How can a binder cover a broad patch of oily side chains while also satisfying the charges and backbone groups around it? That is the problem posed by this site on V-type ATP synthase subunit F, and the candidate is a helical minibinder of 91 residues. Every structure and binding effect described here is computed, not measured.

Target sequence: MSVAVIGDQTFVTGFELIGAKGFRVREAEEARKVLAELIASERYRLIILPERFTAATAEIRMQVLREGRVWPVFAIVPDLTKIKGKRLDELKSNISFAIGAKLYEE

Starting binder sequence: DSLSDEFEKMAKKFKDKKVQKKALKVAKLADKLEKKLEKDDDDDKKDKKMNILLMVGPGLPILYKNKRIDKELKIEILDNMITTLEEAINQ

In silico complex, binder last:
């Protein structure tokens, strides 16, 4: 599948459920290094990142746009993994927020 | 509004007929999974179903809002969502 996700264990595992290839990192600096490798590989059309890595990856993502590349596309997703998983009303609220949220594209 | 209504509303925004049909199927299956979740009395089964719904939620806006994602990739992602939802419903 040509979709990758970079994040912590919980974030990555969630997106692996819908078919993304997961890349587990612990901090923003590691995310930047992994992102550079994924871009250079040319294997992925879409790379999903949690919002907390926006600043650390911004320059690399902007360079892809400046080069006029069609791939990869970047999706910045709010951190949705704070749910404890046992409250249906909290789940509904987080999903409604994600549906209404402005997902960043650069 | 219910989760089902929100998923269906987003699914109807897709302009390509094949993509929309698959997105509507995702919305229907998510509704069915939500209803099974409400009836389930096993905490582990509930948590698994909740996690699946949580990841389907941002998946639809990603596909709709990112205009640089082509039709083939959208269909591939939607097909994976459908498979995952169908498997979870049968649990």
């Amino acid at each position: 599948m040509s979709v990758a996700v970079i994040g912590d264990q919980t974030f990555v595992t969630g997106f692996e459920l819908i078919g993304a290839k997961g890349f587990r990192v612990r901090e923003a600096e590691e995310a930047r290094k992994v992102l550079a490798e994924l871009i250079a590989s040319e294997r992925y059309r879409l790379i999903i990142l949690p919002e907390r890595f926006t600043a650390a990856t911004a320059e690399i993502r902007m360079q892809v746009l400046r080069e006029g590349r069609v791939w990869p596309v970047f999706a910045i997703v709010p951190d949705l993994t704070k749910i404890k998983g046992k409250r249906l009303d909290e789940l509904k609220s987080n999903i409604s927020f994600a549906i209404g949220a402005k997902l960043y594209e650069e | 509004d219910s989760l089902s209504d929100e998923f269906e509303k987003m699914a109807k925004k897709f302009k390509d007929k094949k993509v929309q049909k698959k997105a509507l199927k995702v919305a229907k299956l998510a509704d069915k999974l939500e209803k099974k979740l409400e009836k389930d009395d096993d905490d582990d089964k509930k948590d698994k179903k909740m996690n699946i719904l949580l990841m389907v939620g941002p998946g639809l806006p990603i596909l709709y809002k990112n205009k640089r994602i082509d039709k083939e990739l959208k269909i591939e992602i939607l097909d994976n969502m459908i498979t995952t939802l169908e498997e979870a419903i049968n649990q």

At the start, the binder's third helix lies across target residues Phe15, Val77, Leu80 and Leu91. Its first helix meets target Lys92 and Ile95, and its fourth runs past target Val3 and Ile18. Each design is compared with the reference, the best binder so far, which is initially this sequence. Swaps always name binder positions.

Does the L3F design outperform the reference at binding?

Prediction: No, it underperforms. Binder Leu3 rests against target Lys92 and Ile95, and the phenylalanine keeps both while also reaching Leu88 and Leu91. Elsewhere, binder Ile69 leaves target Val73. The contacts do not clearly explain the decline, and the swap is dropped.

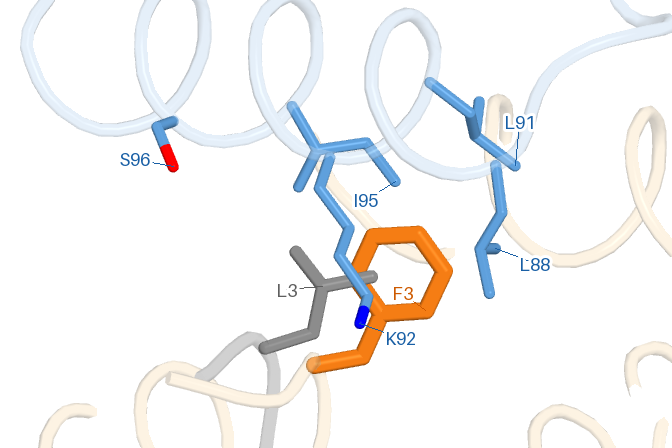
L3F beside target Leu88, Leu91, Lys92 and Ile95, with the old side chain gray, the new one orange and target residues blue. Throughout, dashed lines are the polar contacts of just the one model drawn; the text goes by what most predictions agree on, which may be fewer bonds.

Is binding stronger or weaker with E6M+D47Y?

Prediction: Weaker. Binder Met6 settles against target Ser96, which the glutamate only grazes, while Tyr47, like the aspartate before it, hardly reaches the target loop around Gly85. Binder Pro58, Asn66 and Asn80 also give up packing. Neither swap can be blamed alone, and neither is kept.

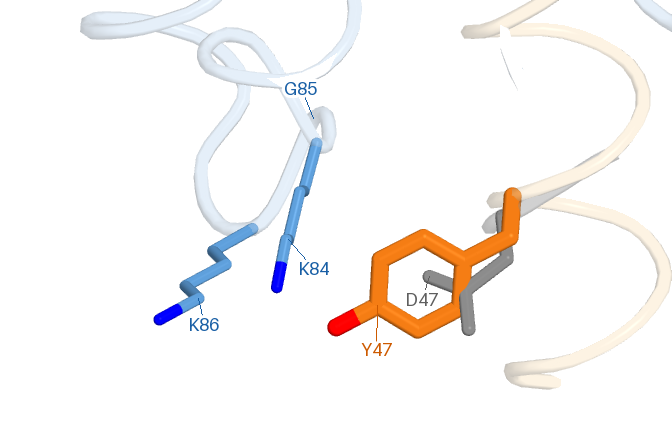
D47Y near target Lys84, Gly85 and Lys86.

Is binding to the target diminished in the E76H design?

Prediction: Yes, diminished. Binder Glu76 sits just within reach of target Met1 and Ser2, whereas histidine finds no lasting partner. An acid may suit this spot near the target's amino terminus, and the glutamate stays.

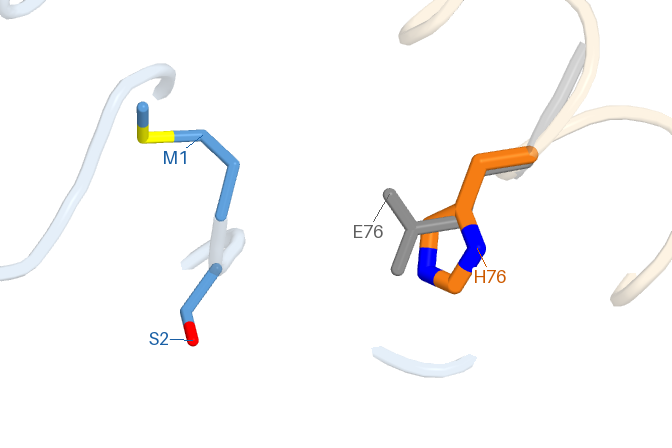
E76H with target Met1 and Ser2.

What does N80W do to complex formation?

Prediction: Complex formation is strongly disfavoured. Binder Asn80 lies against target Gly19, but with tryptophan the binder cannot be placed reliably, so there are no new contacts to read. A close approach to glycine plausibly leaves no room for a double ring. The reference stands.

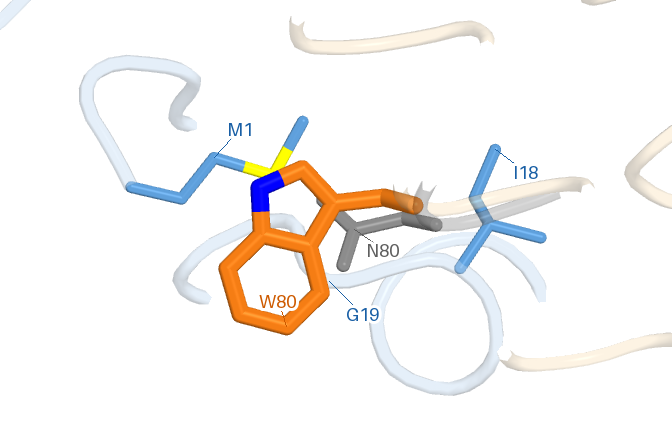
The site of N80W, with target Met1, Ile18 and Gly19.

What is the consequence of P58L for target engagement?

Prediction: Probably stronger engagement. Binder Pro58 touches target Leu80 and Ala98, while leucine reaches Phe15 instead. Elsewhere, binder Met10 meets target Ile99, and binder Glu76 hydrogen-bonds to target Ser2. Leucine may help both by filling oily space and by restoring to the third helix the backbone NH that proline lacks. This design becomes the reference.

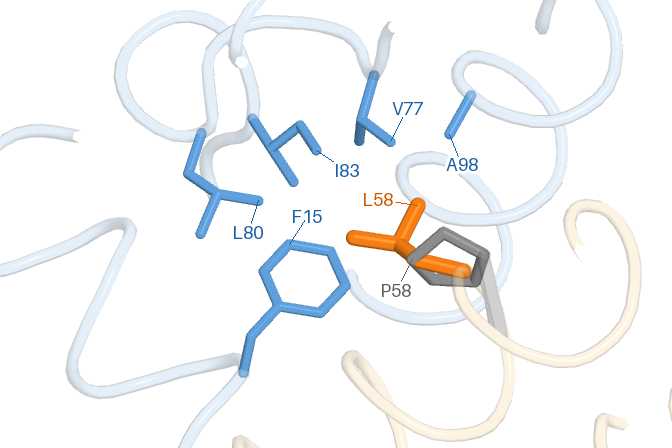
P58L among target Phe15, Val77, Leu80 and Ala98.

Does the P61R design bind better than the reference?

Prediction: No, they perform alike. Binder Pro61 only brushes target Ile99 and Leu103, whereas arginine leans on Ile99 and hydrogen-bonds to the backbone of target Ala98. The cost of ordering a long, charged side chain and stripping its water may cancel that gain. The swap is not kept.

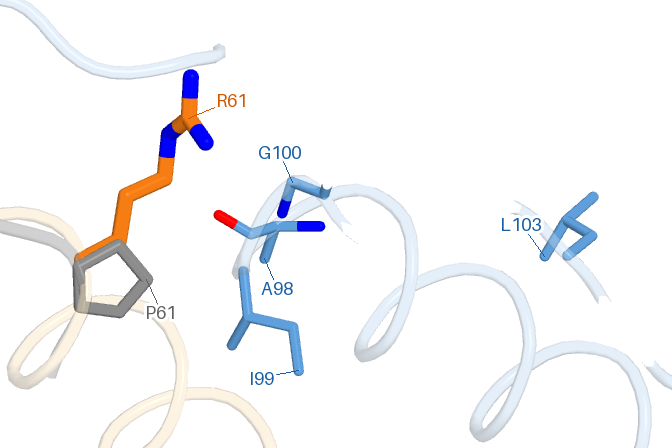
P61R beside target Ala98, Ile99 and Leu103.

Which word fits binding by M55F+T84S, stronger or weaker?

Prediction: Stronger. Binder Phe55 keeps the methionine's contacts with target Gly14, Phe15 and Ile18 and adds Leu80. Binder Ser84 preserves the threonine's hydrogen bond to the backbone of target Leu17. The ring plausibly fills this nonpolar hollow better, although this design cannot separate the two swaps. Both join P58L in the reference.

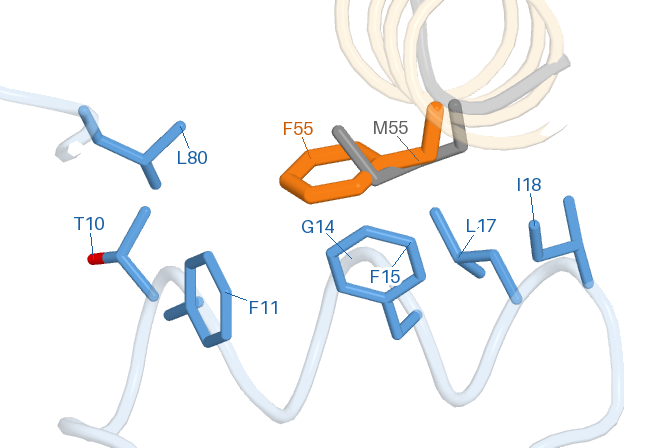
M55F among target Gly14, Phe15, Ile18 and Leu80.

Is binding diminished by M50K+K65H?

Prediction: Yes, diminished. Binder Lys50 gains a hydrogen bond to the backbone of target Lys86 but loses the methionine's contact with Arg87. Binder His65 still bonds to the backbone of target Ile99 and now touches Lys102, yet gives up Ala101 and Tyr104. Either swap could be responsible, and both are discarded.

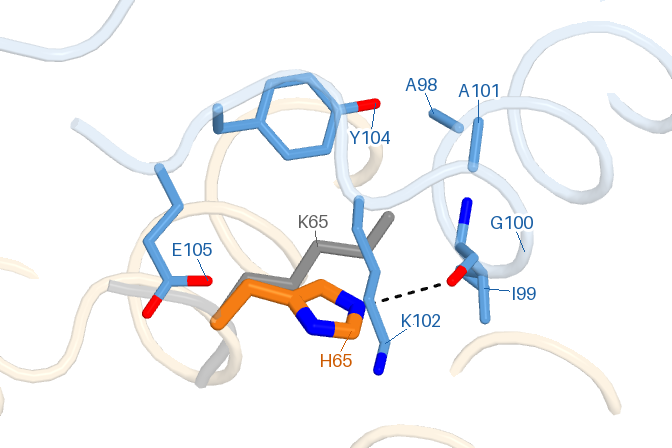
K65H near target Ile99, Ala101, Lys102 and Tyr104.

How does N51Q affect complex formation?

Prediction: It leaves complex formation essentially unaffected. Binder Asn51 skims target Leu17 and Lys86, and the longer glutamine makes fuller contact with Leu17. That seems too little to matter, so the reference holds.

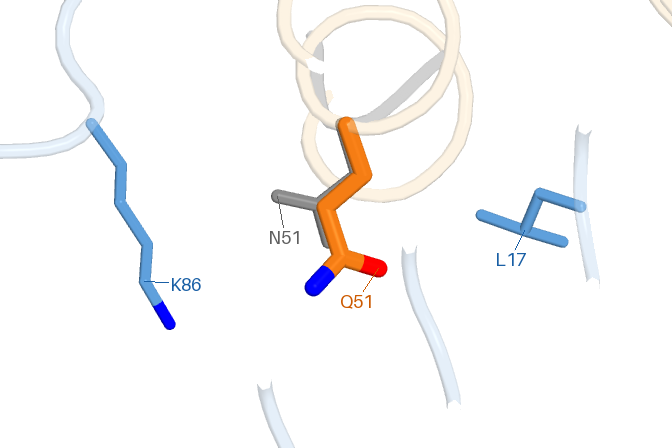
N51Q with target Leu17 and Lys86.

What follows for target engagement from I62F+E76K?

Prediction: Probably much weaker engagement. Binder Ile62 nestles among target Ile48, Ala75, Val77 and Tyr104; phenylalanine keeps only Ala75 of these and shifts to Leu46 and Leu103. Binder Lys76 loses the glutamate's hydrogen bonds to target Ser2 and brings a positive charge close to target Arg45. Altered fit and repulsion may both contribute, and neither swap is kept.

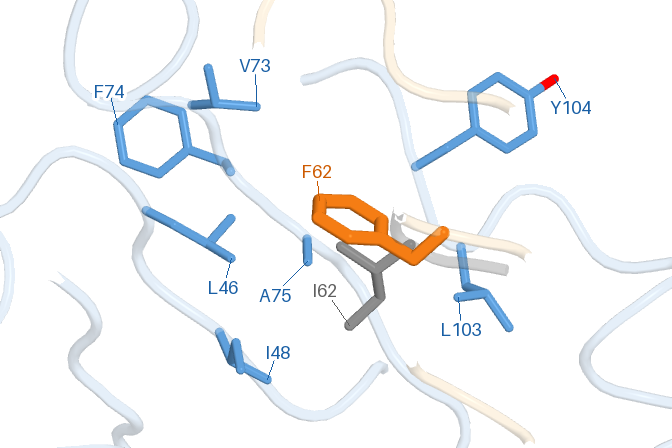
I62F among target Leu46, Ile48, Ala75, Leu103 and Tyr104.

Does the L54Y design outperform the reference?

Prediction: No, it underperforms. Tyrosine retains the leucine's contact with target Leu91 and adds Leu80. However, binder Met50 parts from target Lys86 and Arg87, and binder Leu53 from target Leu91. The bulkier, more polar side chain may unsettle its neighbours, and the leucine stays.

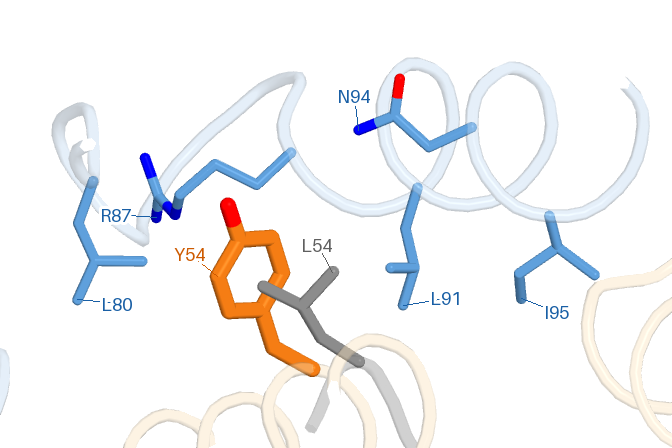
L54Y beside target Leu80, Arg87 and Leu91.

Is the M50E+P61R design a stronger or a weaker binder?

Prediction: Neither; about equal. Binder Glu50 stays against target Lys86 and trades Arg87 for Leu91, while binder Arg61 stays against target Ile99 and trades Tyr104 for Gly100. Even with a new salt bridge from binder Asp47 to target Lys86, the exchanges appear to balance. The reference is unchanged.

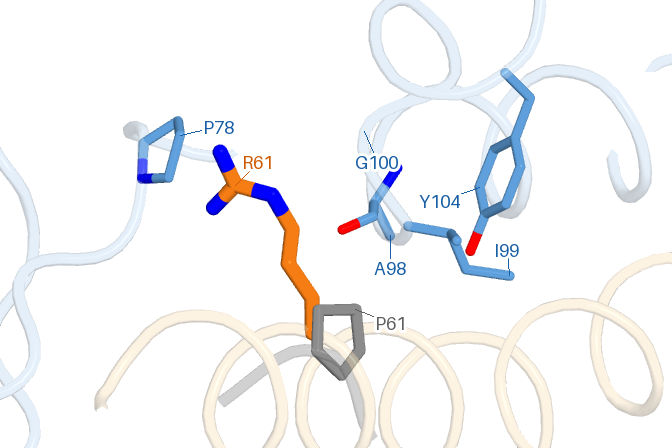
P61R with target Ile99, Gly100 and Tyr104.

Does M50E+N51Q diminish binding?

Prediction: No, it is about the same. Binder Glu50 keeps the methionine's partners, forms a salt bridge with target Arg87 and hydrogen-bonds to the backbone of target Leu88. Binder Gln51 meets target Gly14 and Leu17, but binder Phe55 loses target Ile18. The new polar bonds may do little more than replace bonds to water, and the pair is set aside.

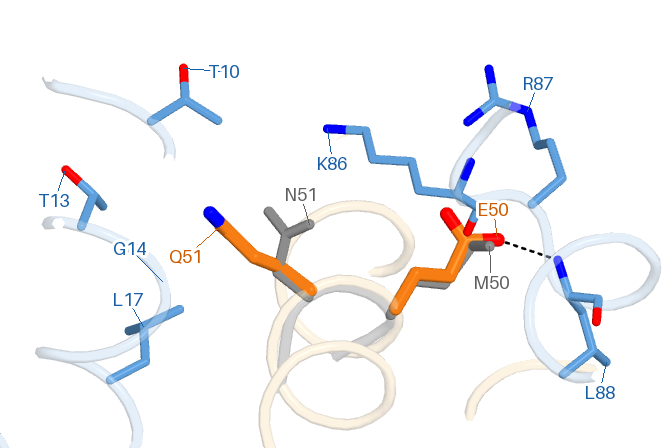
M50E+N51Q near target Gly14, Leu17, Lys86, Arg87 and Leu88.

What is the outcome of L54V+R68I for complex formation?

Prediction: Complex formation is strongly disfavoured. Arg68, in a binder loop, lies along target Leu65 and Val73 and hydrogen-bonds to the backbone of target Arg69 and Val70. Isoleucine's side chain cannot make such bonds and retains only Val73. Binder Val54 still touches target Leu91, so the lost loop bonds are the likelier cause, though neither swap is tested alone. Both are dropped.

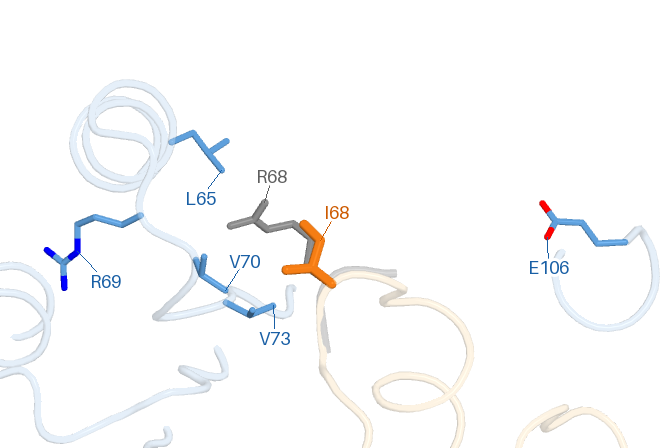
R68I beside target Leu65, Arg69, Val70 and Val73.

What does N51Q+P61R mean for target engagement?

Prediction: Probably no change in engagement. Binder Gln51 again reaches target Leu17, and binder Arg61 adds contact with target Pro78 and a bond to the backbone of Ala98. Meanwhile, binder Leu54 slips off target Leu91. Two swaps that are neutral separately remain so together, and neither is adopted.

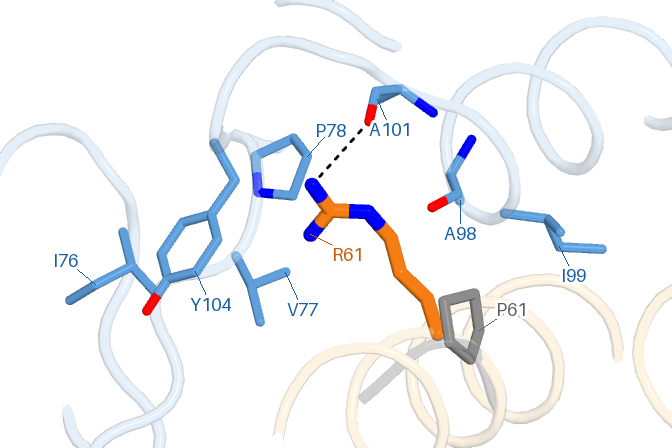
P61R among target Pro78, Ala98 and Ile99.

Does L54I+K65S improve on the reference's binding?

Prediction: No, they perform alike. Binder Ile54 touches target Leu91 just as leucine does. Binder Ser65 loses the lysine's bonds to the backbone of target Ile99 and Ala101, along with its contact with Tyr104. Those interactions may be dispensable, or offset by new packing from the binder's first helix. The reference remains.

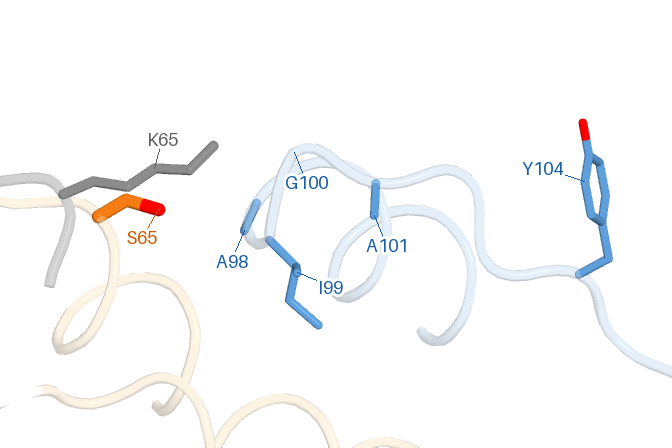
K65S near target Ala98, Ile99, Ala101 and Tyr104.

With P61R alone on the present reference, is binding stronger or weaker?

Prediction: Neither; about equal. Where proline touches target Ile99 and Tyr104, arginine spreads over Pro78, Ala98, Ile99 and Leu103 and bonds to the Ala98 backbone. Binder Ile62 and Lys65 both lose target Tyr104, suggesting that arginine redistributes contact without a net gain. The proline stays.

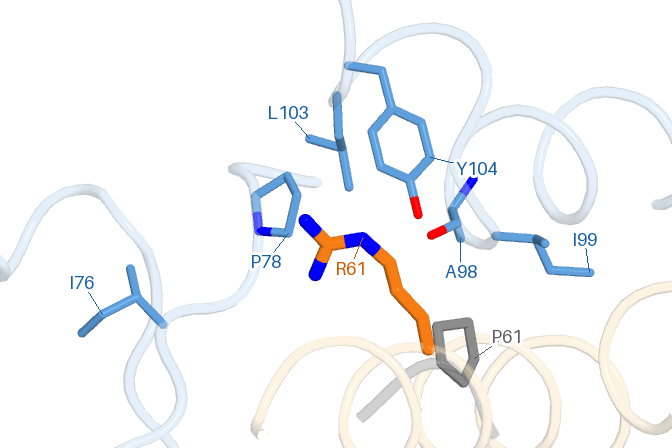
P61R with target Pro78, Ala98, Ile99, Leu103 and Tyr104.

Is binding diminished in the D1S+S84T design?

Prediction: No, it is essentially unchanged. Binder residue 1 bonds to target Lys92 through its backbone with either side chain. Binder Thr84 keeps the serine's bond to target Leu17 and adds packing there, while binder Phe55 loses target Ile18. Neither swap is kept. That threonine returns at no apparent cost points to M55F as the source of the earlier gain, provided D1S masks nothing.

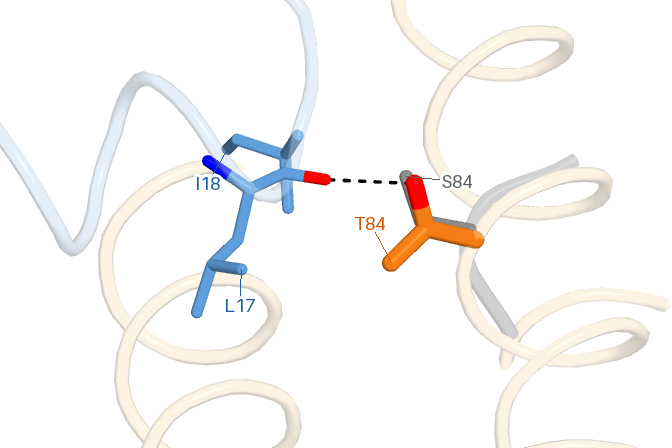
S84T beside target Leu17 and Ile18.

The best design overall is M55F+P58L+T84S, which is predicted to bind far better than the start and has a confidently modelled interface.

Final binder sequence: DSLSDEFEKMAKKFKDKKVQKKALKVAKLADKLEKKLEKDDDDDKKDKKMNILLFVGLGLPILYKNKRIDKELKIEILDNMITSLEEAINQ

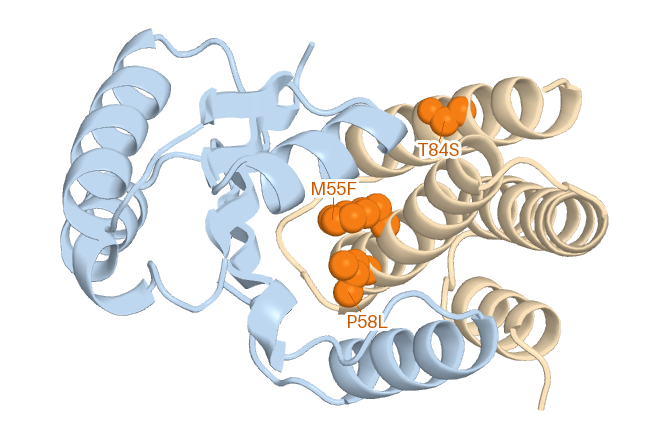
The whole final complex, with the target pale blue, the binder pale orange and the side chains that differ from the start as orange spheres.

For this target, the predictions favour a nonpolar face on the binder's third helix. That means phenylalanine at 55 against target Gly14, Phe15, Ile18 and Leu80, isoleucine at 62 against target Ile48, Ala75 and Val77, and leucine or isoleucine at 54 against target Leu91. They also prefer leucine to proline at 58, perhaps partly for the helix's sake, since its contact with target Phe15 does not persist in the final model.

Around that face, the favoured design uses polar side chains to hold the target's backbone: binder Arg68 to target Arg69 and Val70, binder Glu76 to target Ser2, and serine or threonine at binder position 84 to target Leu17. Extra contacts from binder positions 50, 51 and 61 bring no predicted gain.

The predictions argue against large rings at binder positions 3, 54 and especially 80, and against replacing the acid at 76. On the less certain evidence of paired swaps, they also discourage phenylalanine at 62 and the loss of arginine at 68. Added bulk appears to pay only where the target has nonpolar room for it.